# Side-chain swaps in a nanobody against a tissue inhibitor of metalloproteinase

The target was a tissue inhibitor of metalloproteinase from Cryptosporangium, possibly a single domain of it: MTALALLAASALPAHACDCVPLTPREAAAEASVVFVGTPTQRLGQPDEGSPDPVTYRFSVERVLKGEAGPTLSVSTNNSGDACGVDFRIGDRYEVYALDADGTPFATRCGGTHRIF

The starting nanobody, numbered sequentially along the chain: QVQLVESGGGLVQAGGSLRLSCAASGRNVTYLTLGWFRQAPGKERDIVAAIGIRIDTTYYADSVKGRFTISRDNAKNTVYLQMNSLKPEDTAVYYCNALYYNRSAGRFEQSWGQGTQVTVSS

Predicted structure:
């Protein structure tokens, strides 16, 4: 989307990743776990810009699909160009996690979004 | 790494039809979605249609609903785009896209095909 009148803004989102825009129902169908929670800790420090995964520990508020305890660790690619989710510690999210060989994994394309 | 090979593009009159194919290949991967994006000259790349592999969920951009149909061959990792009632506005390079879990790398990745030109003359 175009920005300011002065600029034909390149929309200035987080680094773009081309996603199929799924409805919440479609995203939930693909996910193995869907929950509302807050990331409390970022585990790991991949090099800046690296797509290698980083893991976030979440405090789980509510489970909407699948199973999770009071905490759940969710991995994501470290960069937006690699379709990673930029989780901000302390912000509340509805998380759509895929099962990646037993690891809950979120992508920017999977429906995960911040709740205000 | 997944490689994607598109075919089926070409020149067609308005109102005509084309069928695009995309063959996906790769070892040690689990596909999440396969689909088609397109890019017209001077425009951003836009989603056209996609299919979710695990549950066969389909998505279509509003501009192509009712005219385009995405499908796949269950015996092959091949996705098709049947394009009917083509309009000059459909002229673009069409790119196949895959989103998949790369088990060797332990992460999700996207791959793109080289693109196939579709030109719709009035």
């Amino acid at each position: 989307m175009t920005a300011l009148a002065l600029l034909a803004a390149s929309a200035l989102p987080a680094h773009a990743c081309d996603c199929v825009p799924l409805t919440p129902r479609e995203a939930a169908a693909e996910a193995s776990v869907v929950f509302v929670g807050t990331p409390t800790q970022r585990l790991g420090q991949p090099d800046e810009g690296s797509p290698d995964p980083v893991t976030y520990r979440f405090s789980v508020e509510r489970v909407l699909k699948g199973e999770a305890g009071p905490t759940l660790s969710v991995s994501t690619n470290n960069s937006g160009d690699a379709c990673g989710v930029d989780f901000r510690i302390g912000d509340r999210y509805e998380v759509y996690a895929l099962d990646a060989d037993g690891t809950p994994f979120a992508t920017r394309c999977g429906g995960t979004h911040r709740i205000f | 790494q997944v490689q994607l090979v598109e075919s089926g593009g070409g020149l067609v009159q308005a109102g005509g039809s084309l069928r695009l194919s995309c063959a996906a290949s790769g070892r040690n991967v689990t596909y999440l979605t396969l689909g088609w994006f397109r890019q017209a000259p001077g425009k951003e790349r836009d989603i056209v249609a996609a299919i979710g592999i695990r549950i066969d969920t389909t998505y279509y951009a509003d501009s192509v609903k009712g005219r385009f149909t995405i499908s796949r061959d269950n015996a092959k990792n091949t996705v098709y785009l049947q394009m009917n009632s083509l309009k000059p506005e459909d002229t673009a390079v069409y790119y196949c896209n895959a989103l998949y879990y790369n088990r060797s790398a332990g992460r999700f990745e996207q791959s793109w095909g080289q693109g196939t030109q579709v030109t719709v003359s009035s």

All structures and changes in binding described here were computed, and none was measured.

1. The first step was F108->Q, in the binder's CDR3, and the result was expected to be a far weaker binder. The phenylalanine had rested against the target's L98, F105 and T107, with a backbone hydrogen bond to N77. With glutamine, the complex could not be modelled reliably. A polar amide probably made a poor substitute on this largely hydrophobic patch.

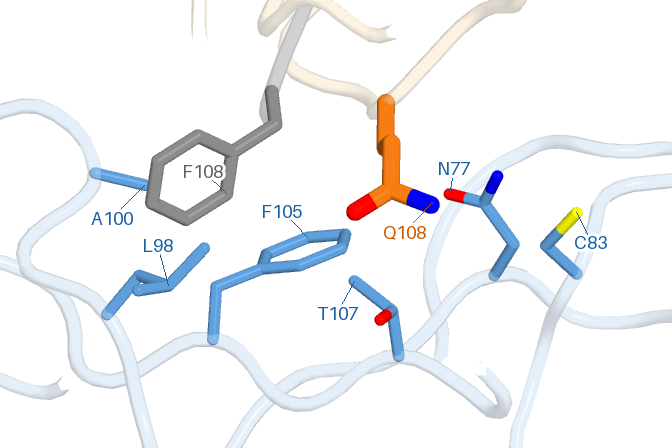
F108->Q near target N77, L98, F105 and T107, with the old side chain gray, the new one orange and target residues blue. Dashes in these pictures mark polar contacts in a single prediction; the text goes by what most predictions agree on, which may be fewer bonds.

2. F108->M was also expected to weaken binding. Methionine kept the backbone bond and still touched target F105 and T107, but it lost L98. Binder R54 gained contact with target S32. Apparently a flexible hydrophobic chain could not cover the patch as the ring had.

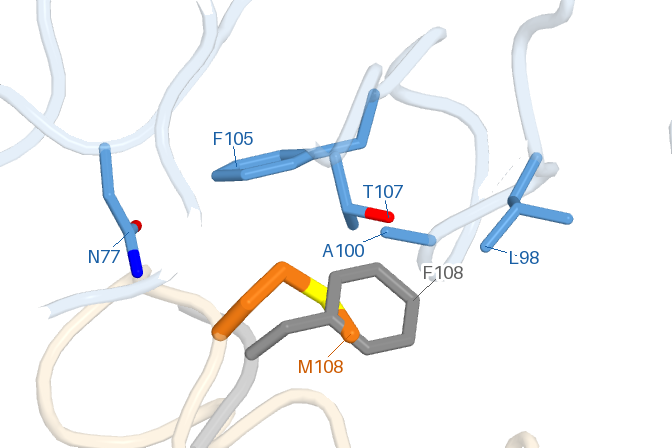
F108->M with target N77, L98, F105 and T107.

3. With Y59->R, in CDR2, expected binding stayed about the same. Tyrosine had lain against the target's V20 and P21. Arginine instead hydrogen-bonded to the P21 backbone, touched T23 and formed a salt bridge with E26, while binder I47 lost P21. The polar gains may have merely offset the lost packing, and the tyrosine stayed.

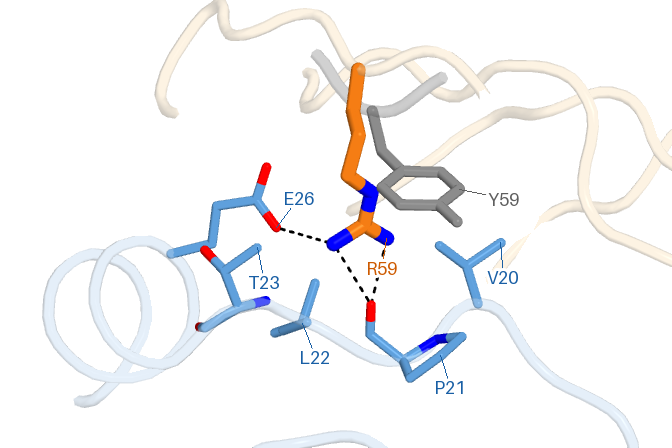
Y59->R with target V20, P21, T23 and E26.

4. Q110->R, in CDR3, gave what was expected to be a much weaker binder. Glutamine had hydrogen-bonded to the backbone of target D18 and sat against C83. The arginine variant yielded no trustworthy placement, so the cause was uncertain, though the larger, charged group may not have fitted beside these loops.

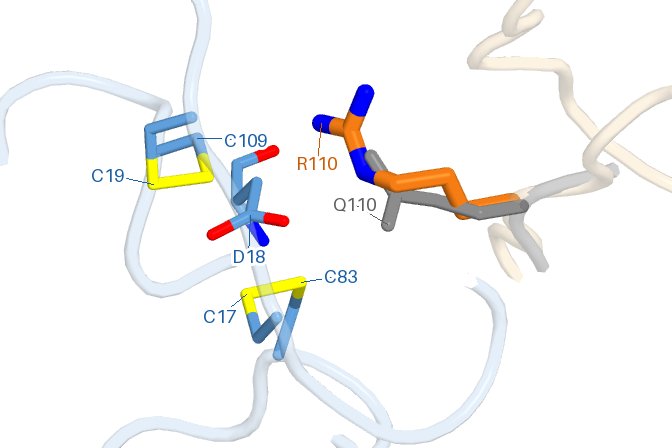
Q110->R with target C17, D18, C19 and C83.

5. Much weaker binding was likewise expected from Q110->K. Lysine preserved both the bond to the target's D18 backbone and the contact with C83, so the contacts did not explain the drop. With the previous step, it suggested that long, positive side chains suited this site poorly, despite the neighbouring aspartate.

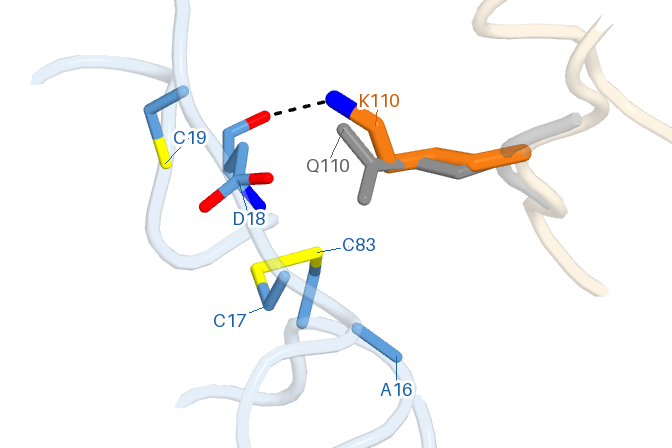
Q110->K with target C17, D18, C19 and C83.

6. The F108->L variant was expected to be a far weaker binder. Like methionine, leucine held on to target N77, F105 and T107 but missed L98. Binder L32 lost L98 too, and Q110 lost C83, although R54 and T57 made new contacts. The ring may have helped to seat its neighbours.

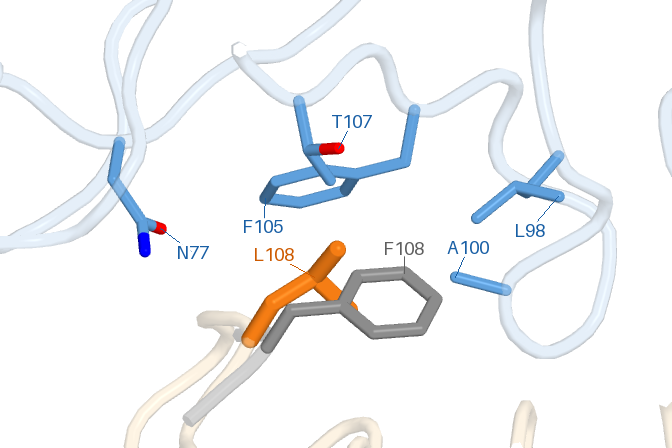
F108->L with target N77, L98, F105 and T107.

7. Next came T57->K, in CDR2, which was expected to make a stronger binder. Threonine had touched E26 on the target's helix, whereas lysine had no lasting partner. Direct contacts therefore did not account for the gain, though longer-range attraction to the acidic helix was one possibility. This variant became the parent sequence.

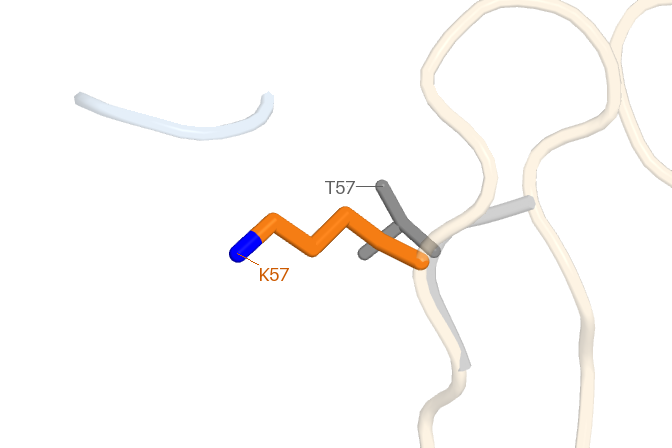
T57->K, with the old binder laid onto the new pose and no target residue near enough to draw.

8. R54->K, also in CDR2, raised the expected binding strength. Arginine had lain against target E30, forming a salt bridge and a hydrogen bond to its backbone. Lysine kept the charge but made no persistent contact in this model, leaving the improvement unexplained. The swap joined K57 in the parent sequence.

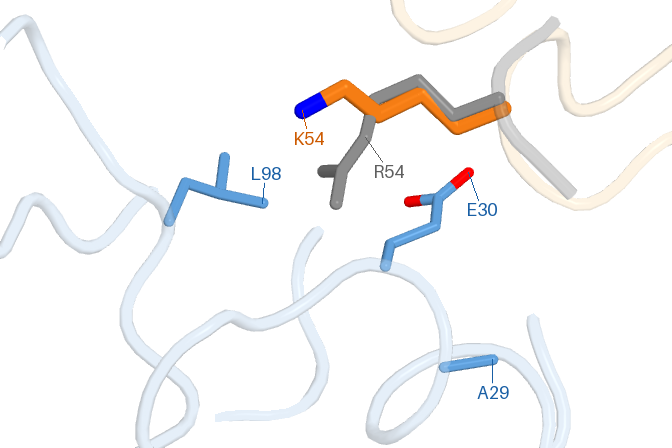
R54->K with target A29, E30 and L98.

9. A weaker binder was expected from L32->K, in CDR1. Leucine had touched both E30 and L98 on the target. Lysine kept only L98 and formed no salt bridge with E30, while binder K54 now lay near target K65, a like charge. The extra charge seemed to bring a cost without finding a partner.

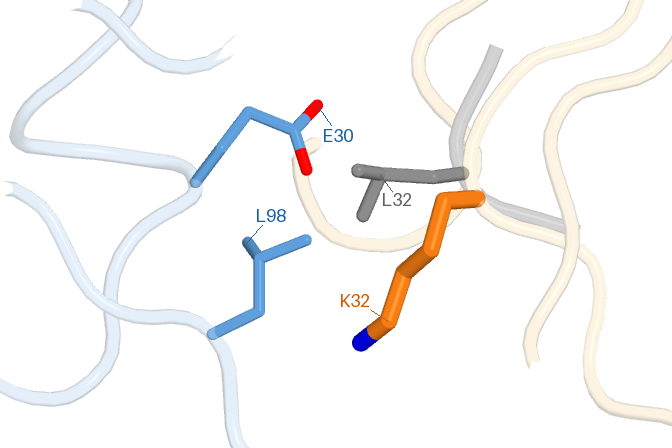
L32->K with target E30 and L98.

10. Y101->R, in CDR3, sharply lowered the expected binding strength. Tyrosine had contacted the target's A100 and D101 and hydrogen-bonded to the latter. Arginine touched both and formed a salt bridge with D101, while binder I55 lost target E26. These changes hardly explained so large a drop. Perhaps the ring's shape mattered, or the new charge competed with binder R103, already paired with that aspartate.

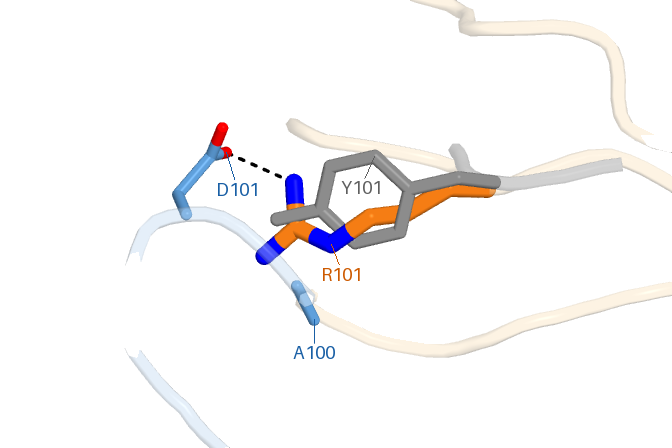
Y101->R with target A100 and D101.

11. After R103->K, in the same loop, the design was expected to be a weaker binder. Arginine's salt bridge with target D101 was gone, and lysine only grazed that residue. The charge was unchanged, so arginine's reach and broad guanidinium group were probably what counted.

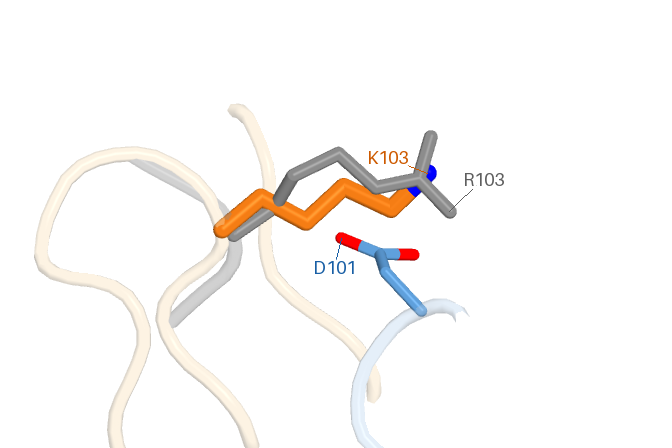
R103->K with target D101.

12. Q110->R, now on the parent sequence carrying K54 and K57, was again expected to bind far more weakly. Arginine kept the bond to the target's D18 backbone but lost C83. Binder Y59 and R107 lost target V20 and N77, respectively, and a new salt bridge from binder K57 to target E26 evidently did not compensate. Since lysine had kept C83 and fared as badly, length or charge seemed a likelier cause than that lost contact.

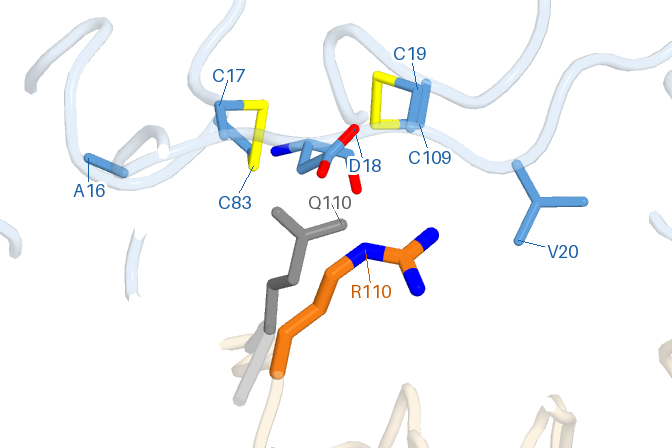
Q110->R with target D18, C19, V20 and C83.

13. The CDR3 swap R107->Y was expected to give a weaker binder. Tyrosine still lay against the target's P51, P53 and F105, but it gave up arginine's contact with N77 and its salt bridge with D52. A ring could suit the prolines, but apparently could not replace the charge pairing.

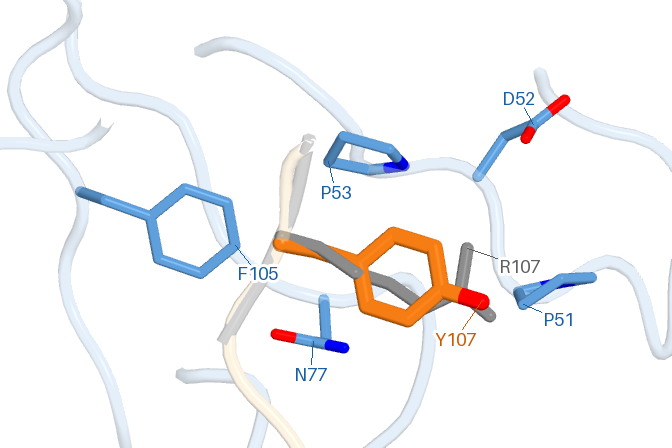
R107->Y with target P51, D52, P53, N77 and F105.

14. With G52->R, in CDR2, the design was expected to be a stronger binder. Glycine had only brushed target E30. Arginine formed a salt bridge with it, lay along V20 and L22, and hydrogen-bonded to the V20 backbone. Binder T33 and L99 gained target V20 and C109, respectively, although some contacts went, including binder Y101's hydrogen bond to target D101. Arginine probably filled unused space between loop and helix, with a partner for both its stem and its tip. It entered the parent sequence.

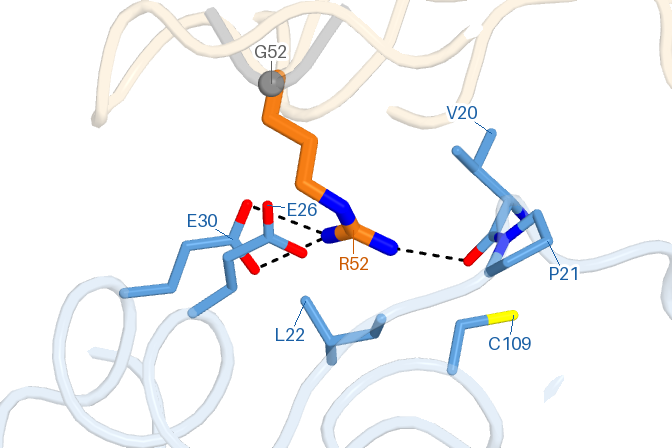
G52->R with target V20, L22, E30 and C109.

15. L32->Q left the binder expected to be about as strong as the parent sequence. Glutamine gave up leucine's contact with target L98 but hydrogen-bonded to E30. Binder R52 exchanged its packing against target V20 for a bond to the C109 backbone. The trades appeared to balance, and leucine was retained.

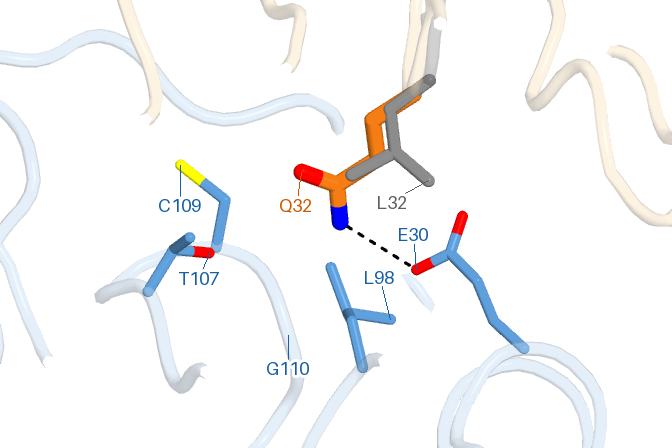
L32->Q with target E30, L98 and C109.

16. F108->L, made on the current parent sequence, was expected to be a weaker binder. Leucine kept the backbone bond to target N77 and touched T107, but lost both L98 and F105. Binder Y101 picked up F105, while L32, R52 and Q110 each lost some packing. Once more, the smaller side chain seemed unable to span the patch.

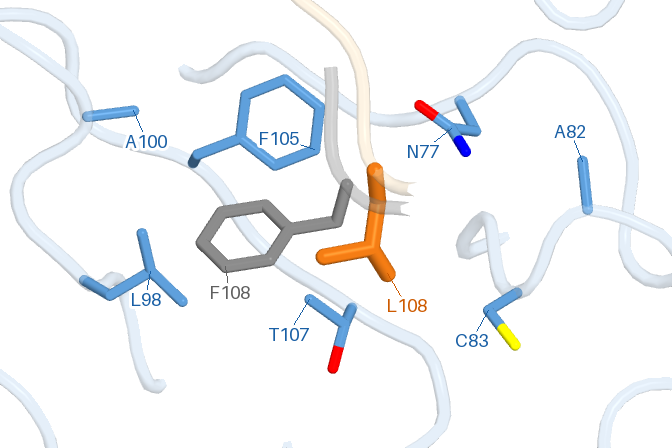
F108->L with target N77, L98, F105 and T107.

17. For T30->I, in CDR1, no real change in binding was expected. Threonine had no regular partner, and isoleucine only skimmed target D101. Binder Y101 gained target F105 as R52 lost its packing against V20. The position probably lay too near the rim to matter much, and the swap was not kept.

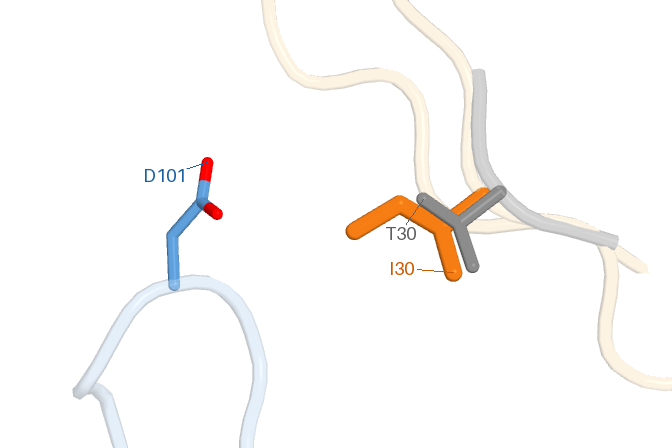
T30->I with target D101.

The best design carried G52->R + R54->K + T57->K, all in CDR2. It was expected to be a far stronger binder than the starting nanobody, and its interface was modelled with confidence. In that model, binder K54 did touch target E30 and hydrogen-bond to its backbone.

Its sequence was: QVQLVESGGGLVQAGGSLRLSCAASGRNVTYLTLGWFRQAPGKERDIVAAIRIKIDKTYYADSVKGRFTISRDNAKNTVYLQMNSLKPEDTAVYYCNALYYNRSAGRFEQSWGQGTQVTVSS

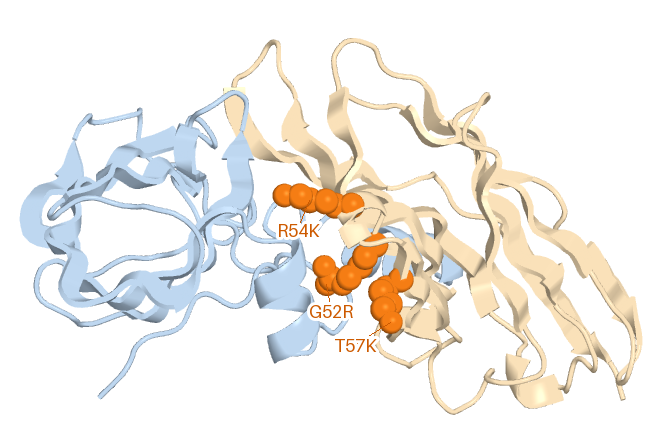
The final complex, with the target pale blue, the binder pale orange and the side chains that differ from the start as orange spheres.

For this target, the predictions favored a CDR3 left intact. That meant phenylalanine at binder position 108 over the target's L98, F105 and T107, neutral glutamine at 110 against the D18 backbone, and tyrosine at 101 beside A100. They also favored arginines at binder positions 103 and 107, paired with target D101 and D52.

In CDR2, they favored arginine at 52, reaching target V20, L22 and E30, and lysines at 54 and 57, for less clear reasons. Binder positions 30, 32 and 59 tolerated isoleucine, glutamine and arginine, respectively, without benefit. Binder F37, I47, A50, I55 and W112 also touched the target but were never varied.

The predictions argued against glutamine or aliphatic replacements at 108, lysine at 103 and tyrosine at 107. They also disfavored adding positive charge at 32, 101 or 110, so an acidic target residue nearby was not reason enough to introduce a basic one.